# Side-chain changes in a minibinder against an anti-sigma factor antagonist

The target was an anti-sigma factor antagonist from Vibrionaceae.

Target sequence: MSVTAEIDNNQRRVVISVEGAFGFNLVHEFRQSYCEQKGYRFVVDFRKVDYIDSAGLGMLLNMHKYLNQKDGEIVITNSMPQVKKILLISRFDKKFSIE

Starting binder sequence: SDEGLSPEEREERARARLLIVLAKEVYDRISKLEDTEESREGKKAAERFIKALKVRGFQEKDVKKVIKALEKIEKKHKDLYLFFLIEFFKGLLE

Folding the sequences together gives this model.
Amino acid sequence: MSVTAEIDNNQRRVVISVEGAFGFNLVHEFRQSYCEQKGYRFVVDFRKVDYIDSAGLGMLLNMHKYLNQKDGEIVITNSMPQVKKILLISRFDKKFSIE
Amino acid sequence: SDEGLSPEEREERARARLLIVLAKEVYDRISKLEDTEESREGKKAAERFIKALKVRGFQEKDVKKVIKALEKIEKKHKDLYLFFLIEFFKGLLE
Repeated sequence: MSVTAEIDNNQRRVVISVEGAFGFNLVHEFRQSYCEQKGYRFVVDFRKVDYIDSAGLGMLLNMHKYLNQKDGEIVITNSMPQVKKILLISRFDKKFSIE
Repeated sequence: SDEGLSPEEREERARARLLIVLAKEVYDRISKLEDTEESREGKKAAERFIKALKVRGFQEKDVKKVIKALEKIEKKHKDLYLFFLIEFFKGLLE
């Protein structure tokens, strides 16, 4: 439903687009968007995300751990102001690039 | 009031308010699990964490306590939702 991945194998890049509330209801869709693409560069596009809960925050951290990439290498982009505030207050800028 | 607070103090209060909301989500999730010693202790731990946040704001020692309680519940009940909540709280310490 609400998670799509645009994979560019030539550039080894994945853009994950999410729509709606980001939380446990999307856990399987979100996992599938990145689990087979270790070593790729990831951008998580939150432009259509209107809410994130604690499970959603944990899912992002689990993605970071699973991919085992350098802090700041995974990009979260286009967050609405209220979602961006939650990410920053939760110290997500230590592990992700928040654009 | 926020008028007497530095930018850093305002951020800490905002983080505490966010964590109170998230700790209530933890309490609600645990309440849906089977009643066990672990789940009862976990609900008490969530309540104590909320009270600590209201009184002291964000402190890592309080986050560590709630993580320990949640880990016992997650091991007992194998609840994937709690697994992600634990990941979030651990992230605050990293």

All structures and effects on binding were computed rather than measured, and the predictions may be mistaken.

## 1. Aspartate in place of Glu25

With aspartate in place of Glu25 in the binder's first helix, predicted affinity was about unchanged, and glutamate stayed. Glutamate had hydrogen-bonded to the target's Tyr51 and Ser54, whereas the shorter aspartate only grazed Asp53 and Ser54. Those bonds apparently added little net benefit.

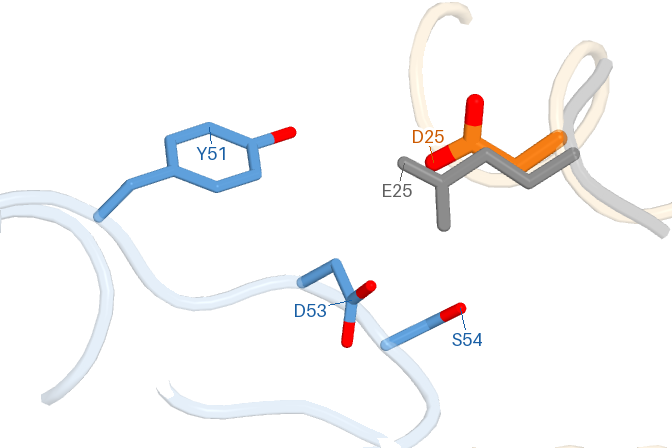
Binder Glu25 (old side chain, gray) and aspartate (new, orange) beside target Tyr51, Asp53 and Ser54 (blue). Throughout, dashed lines are the polar contacts of just the one model drawn; the text counts only contacts that most of the models share.

## 2. Tyrosine in place of Glu25

The mutant with tyrosine in place of Glu25 scored below the starting design and was dropped. It kept a hydrogen bond to target Tyr51 but lost those to Ser54. Since aspartate had lost them without penalty, the ring's bulk or the missing charge was a likelier cause.

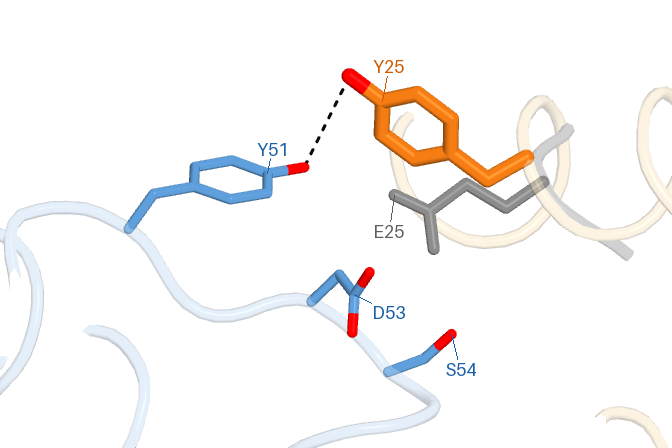
Tyrosine in place of Glu25, with target Tyr51, Asp53 and Ser54.

## 3. Asparagine in place of Phe84

Asparagine in place of Phe84, in the binder's fourth helix, sent computed binding sharply down, so phenylalanine remained. Its ring had rested against target Phe24, Val27, Ala55, Gly58, Met59 and Asn62. Asparagine touched Gly58 and Met59 and hydrogen-bonded to Asn62, but let go of the rest. Although neighboring binder residues gained contacts, a small polar amide probably left this largely hydrophobic patch poorly covered.

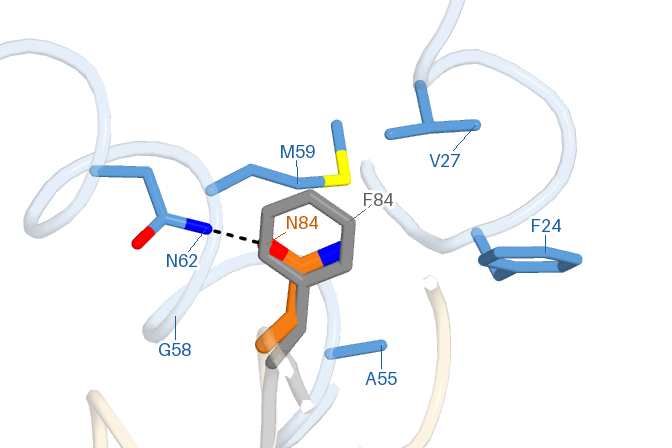
Asparagine in place of Phe84, with target Phe24, Val27, Ala55, Gly58, Met59 and Asn62.

## 4. Glutamate in place of Tyr81

With glutamate in place of Tyr81 in the fourth helix, the modelled interface improved, making this the best design so far. Tyrosine had touched target Phe24 and Ala55; glutamate touched only Phe24. A ring seemed unnecessary here, but the contacts did not explain the gain.

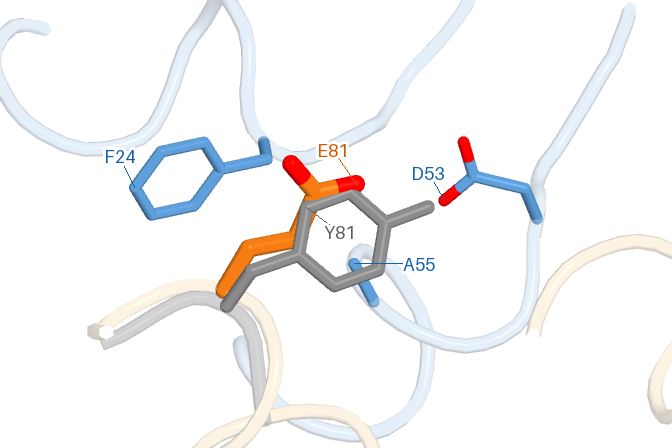
Glutamate in place of Tyr81, with target Phe24, Asp53 and Ala55.

## 5. Alanine in place of Leu92

Alanine in place of Leu92, late in the fourth helix, decreased predicted affinity and was not kept. Leucine had leaned on target Ser90, with a backbone hydrogen bond to Arg91. Alanine made no lasting contact, and binder Arg15 lost its hydrogen bond to target Ile89. A new salt bridge from binder Glu11 to target Arg91 apparently did not compensate.

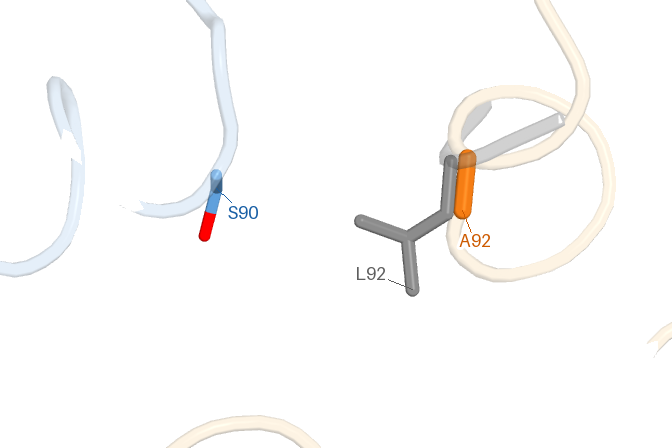
Alanine in place of Leu92, with target Ser90.

## 6. Leucine in place of Arg15, alanine in place of Ile73

This mutant combined leucine in place of Arg15, in the first helix, with alanine in place of Ile73, in the third. It was superior by the score, and both mutations were carried forward. Arginine had touched target Ile89 and hydrogen-bonded to its backbone, but also held a positive charge near target Arg91. Leucine kept just the nonpolar contact with Ile89, plausibly relieving repulsion. Position 73 had no persistent target contact before or after, yet neither mutation was tested alone, so credit could not be assigned.

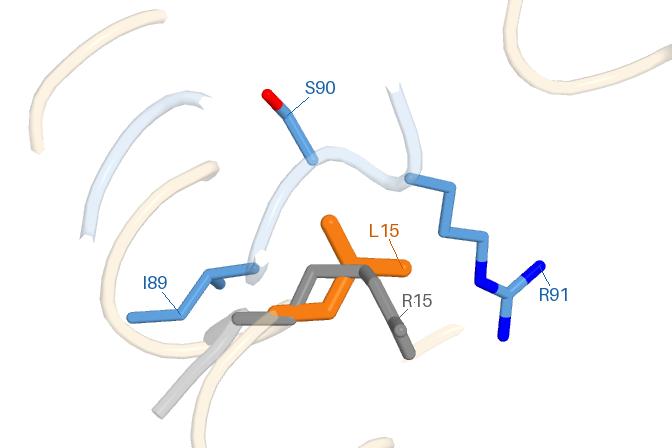
Leucine in place of Arg15, with target Ile89, Ser90 and Arg91.

## 7. Aspartate in place of Glu12

Aspartate in place of Glu12, in the first helix, left computed binding about level and was not adopted. Aspartate formed a salt bridge with target Arg91, which glutamate had merely brushed. Such pairs often yield little, because both charges must give up favorable interactions with water.

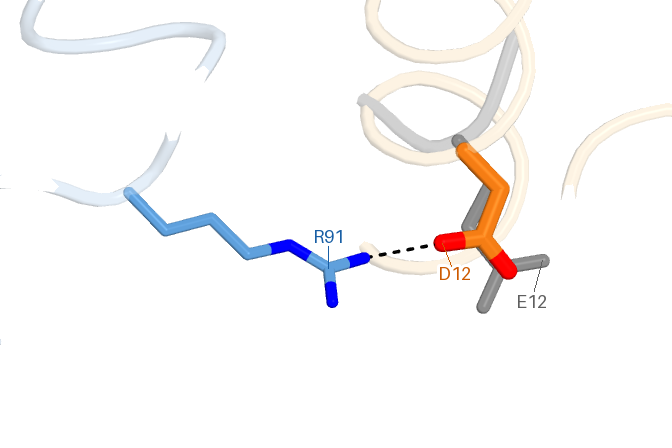
Aspartate in place of Glu12, with target Arg91.

## 8. Phenylalanine in place of Leu18

With phenylalanine in place of Leu18 in the first helix, the modelled interface deteriorated greatly, and leucine stayed. The ring retained leucine's contacts with target Ile86 and Ile89 and also reached Leu57, while binder Glu25 lost its hydrogen bond to the backbone of target Ser54. The extra bulk may have disturbed how the helix sat.

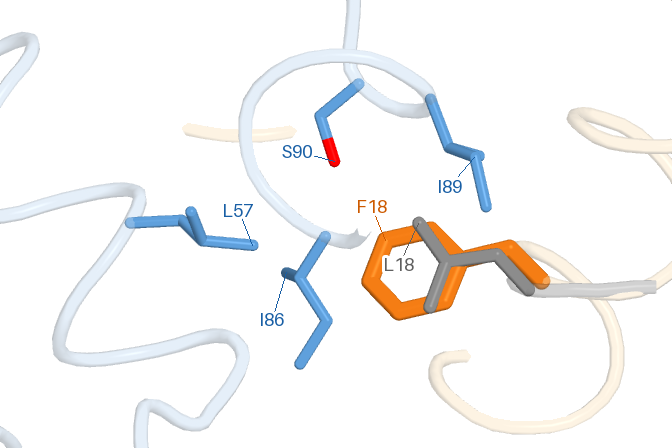
Phenylalanine in place of Leu18, with target Leu57, Ile86, Ile89 and Ser90.

## 9. Tyrosine in place of Glu81

Tyrosine in place of Glu81 restored the starting residue, and the mutant scored below the best design so far. Tyrosine regained target Ala55 alongside Phe24, and binder Phe84 regained target Gly58. The added contacts did not explain the decline, but the preference for glutamate had now held in two backgrounds, and Glu81 remained.

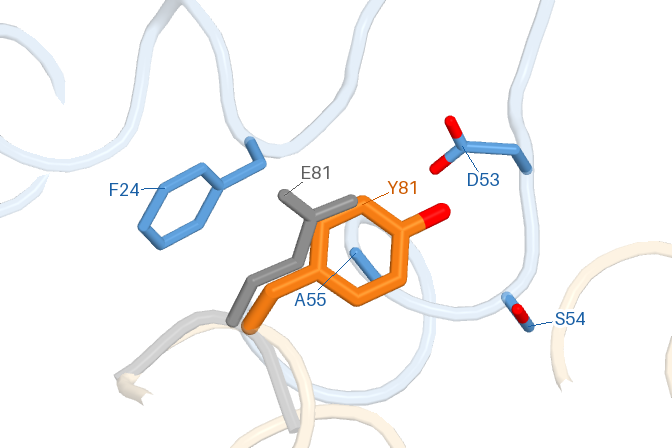
Tyrosine in place of Glu81, with target Phe24, Asp53, Ser54 and Ala55.

## 10. Tyrosine in place of Leu15, valine in place of Leu18

Tyrosine in place of Leu15 came with valine in place of Leu18. Predicted affinity decreased steeply, and both leucines stayed. Tyrosine reached target Arg91 as well as Ile89, while the shorter valine kept Ile89 but lost Ile86. Binder Ala14 and Phe88 also parted from target Ile89 and Ser90, respectively. Looser hydrophobic packing was a plausible cause, though either mutation could have been responsible.

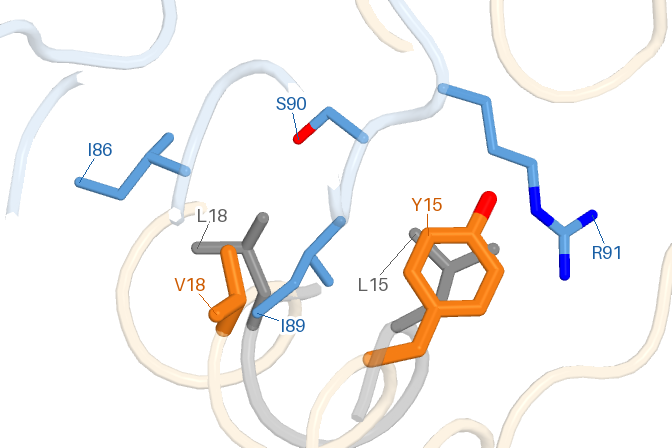
Tyrosine in place of Leu15 and valine in place of Leu18, with target Ile86, Ile89, Ser90 and Arg91.

## 11. Leucine in place of Phe83

The mutant with leucine in place of Phe83, in the fourth helix, was far inferior by the score and was set aside. Phenylalanine had only skimmed target Asn62, and leucine made no stable contact, so direct contacts hardly explained the loss. Binder Glu87 also separated from target Gly58, suggesting that the ring might have helped position the helix.

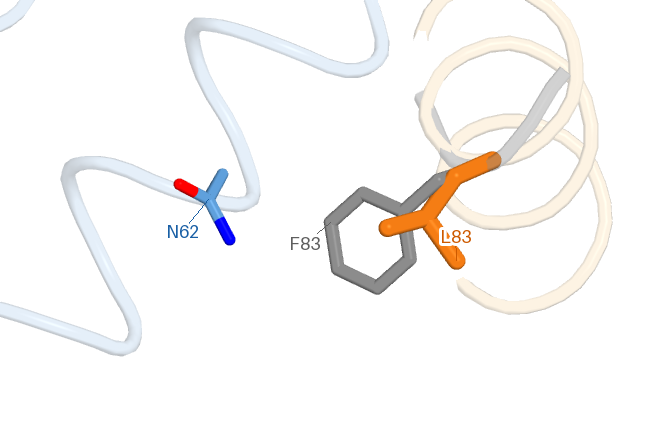
Leucine in place of Phe83, with target Asn62.

## 12. Tyrosine in place of Phe58

Tyrosine in place of Phe58, in a binder loop, made little difference to predicted affinity and was not retained. Both rings lay at the edge of contact with target Arg91, and the added hydroxyl found no hydrogen-bond partner on the target.

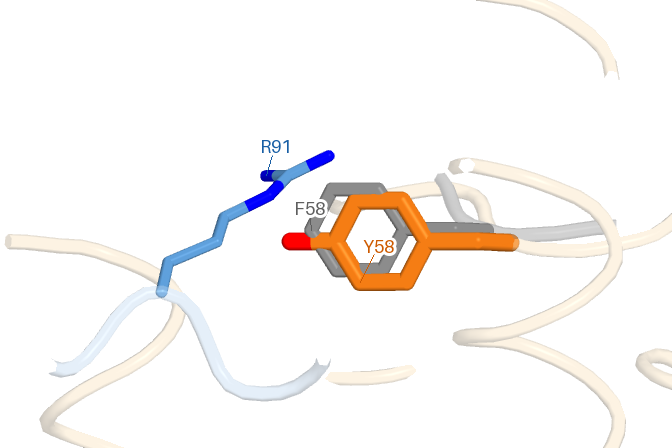
Tyrosine in place of Phe58, with target Arg91.

## 13. Tryptophan in place of Ala14, serine in place of Phe84

With tryptophan in place of Ala14 and serine in place of Phe84, computed binding went far down, and neither was kept. The mutant could not be placed reliably on the target, leaving its contacts unknown. Serine probably uncovered the hydrophobic patch, as asparagine had. Tryptophan may also have crowded target Ile89, where alanine had fitted on the first helix, but the effects could not be separated.

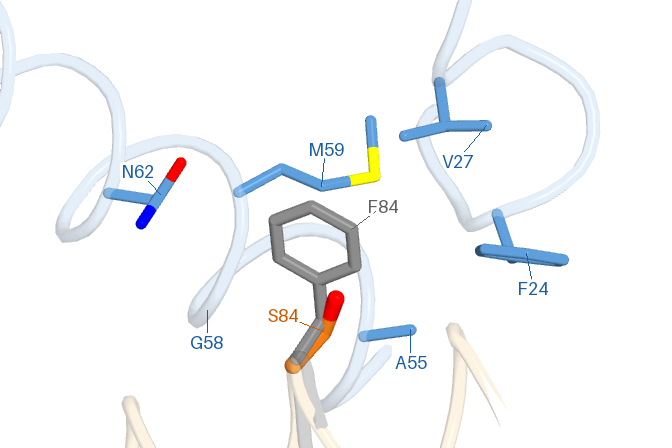
Serine in place of Phe84, overlaid on the earlier design's pose, with target Phe24, Val27, Ala55, Gly58, Met59 and Asn62.

## 14. Glutamine in place of Leu85

Glutamine in place of Leu85, in the fourth helix, increased predicted affinity and was carried forward. It preserved leucine's contacts with target Ser54 and Ala55 and added a hydrogen bond to Ser54. Giving that polar residue a partner while still covering it probably helped, even though binder Glu25 now lay against the similarly charged target Asp53.

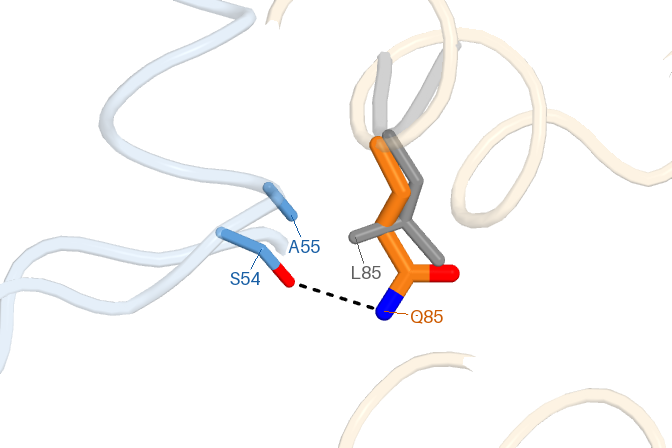
Glutamine in place of Leu85, with target Ser54 and Ala55.

## 15. Arginine in place of Leu22, tyrosine in place of Phe88

A mutant with arginine in place of Leu22 and tyrosine in place of Phe88 scored about level with the best design so far, which stood. On the first helix, arginine kept leucine's contact with target Ser54, reached Asp53 and hydrogen-bonded to the Ile52 backbone. On the fourth, tyrosine kept the ring's contacts with target Leu57, Ser90 and Phe92 and hydrogen-bonded to Ser90. The new bonds may only have repaid the cost of shedding water, or the mutations may have offset each other.

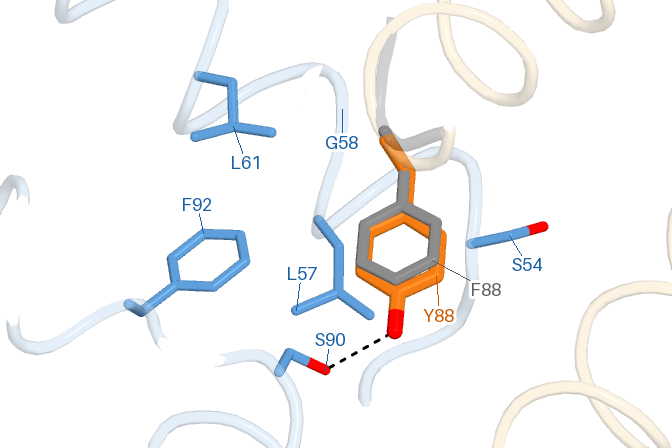
Tyrosine in place of Phe88, with target residues including Leu57, Ser90 and Phe92.

## 16. Lysine in place of Leu22

With lysine in place of Leu22, computed binding held roughly steady, and leucine stayed. Lysine still touched target Ser54, reached Asp53, and hydrogen-bonded to Tyr51 and the Ile52 backbone. Restraining a flexible, charged side chain may have cost about as much as these contacts returned.

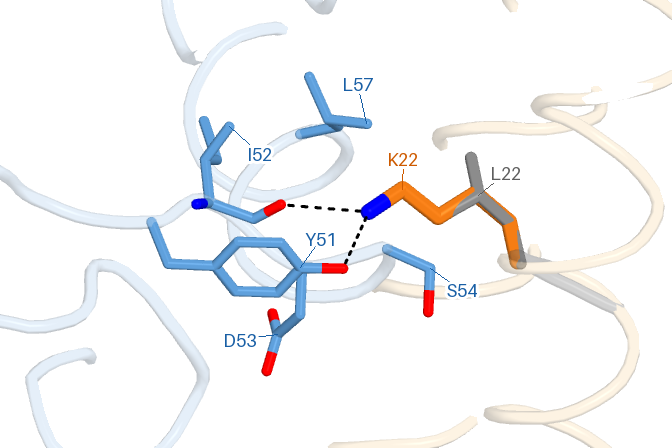
Lysine in place of Leu22, with target Tyr51, Ile52, Asp53, Ser54 and Leu57.

## The overall best design and what the predictions favored

The best design was mutant 14, which differed from the start by Leu15, Ala73, Glu81 and Gln85. It scored far above the starting design, and its interface was predicted with confidence.

Final binder sequence: SDEGLSPEEREERALARLLIVLAKEVYDRISKLEDTEESREGKKAAERFIKALKVRGFQEKDVKKVIKALEKAEKKHKDLELFFQIEFFKGLLE

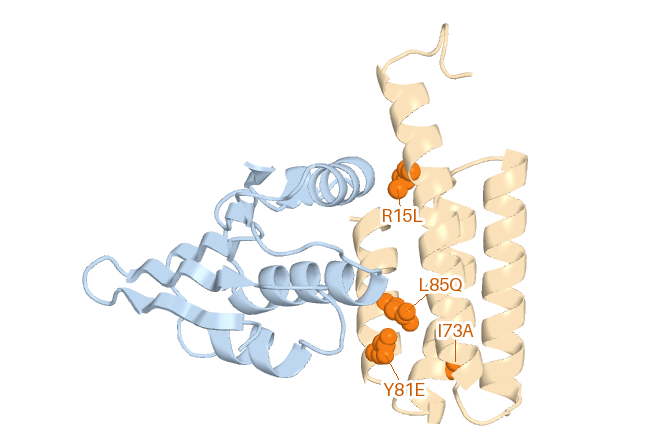
The final complex, with the target pale blue, the binder pale orange and side chains that differ from the start as orange spheres.

The predictions favored a hydrophobic interface carried by the binder's first and fourth helices. Phe84 covered the patch around target Phe24, Val27 and Met59, and an aromatic ring at binder position 88 met target Leu57 and Phe92. A small Ala14 and leucines at 15 and 18 gathered around target Ile89, with Leu18 also reaching Ile86. Binder Phe83 and Leu92 were worth preserving despite their modest contacts.

Among polar binder residues, the predictions favored glutamate at 81, glutamine at 85 to partner target Ser54, and either acidic residue at 25. Position 22 accepted leucine or lysine. They argued against rings at 18 and 25, tyrosine at 81, a small polar residue at 84 and, less certainly, a positive charge at 15 beside target Arg91. Extra contacts alone were a poor guide to predicted affinity.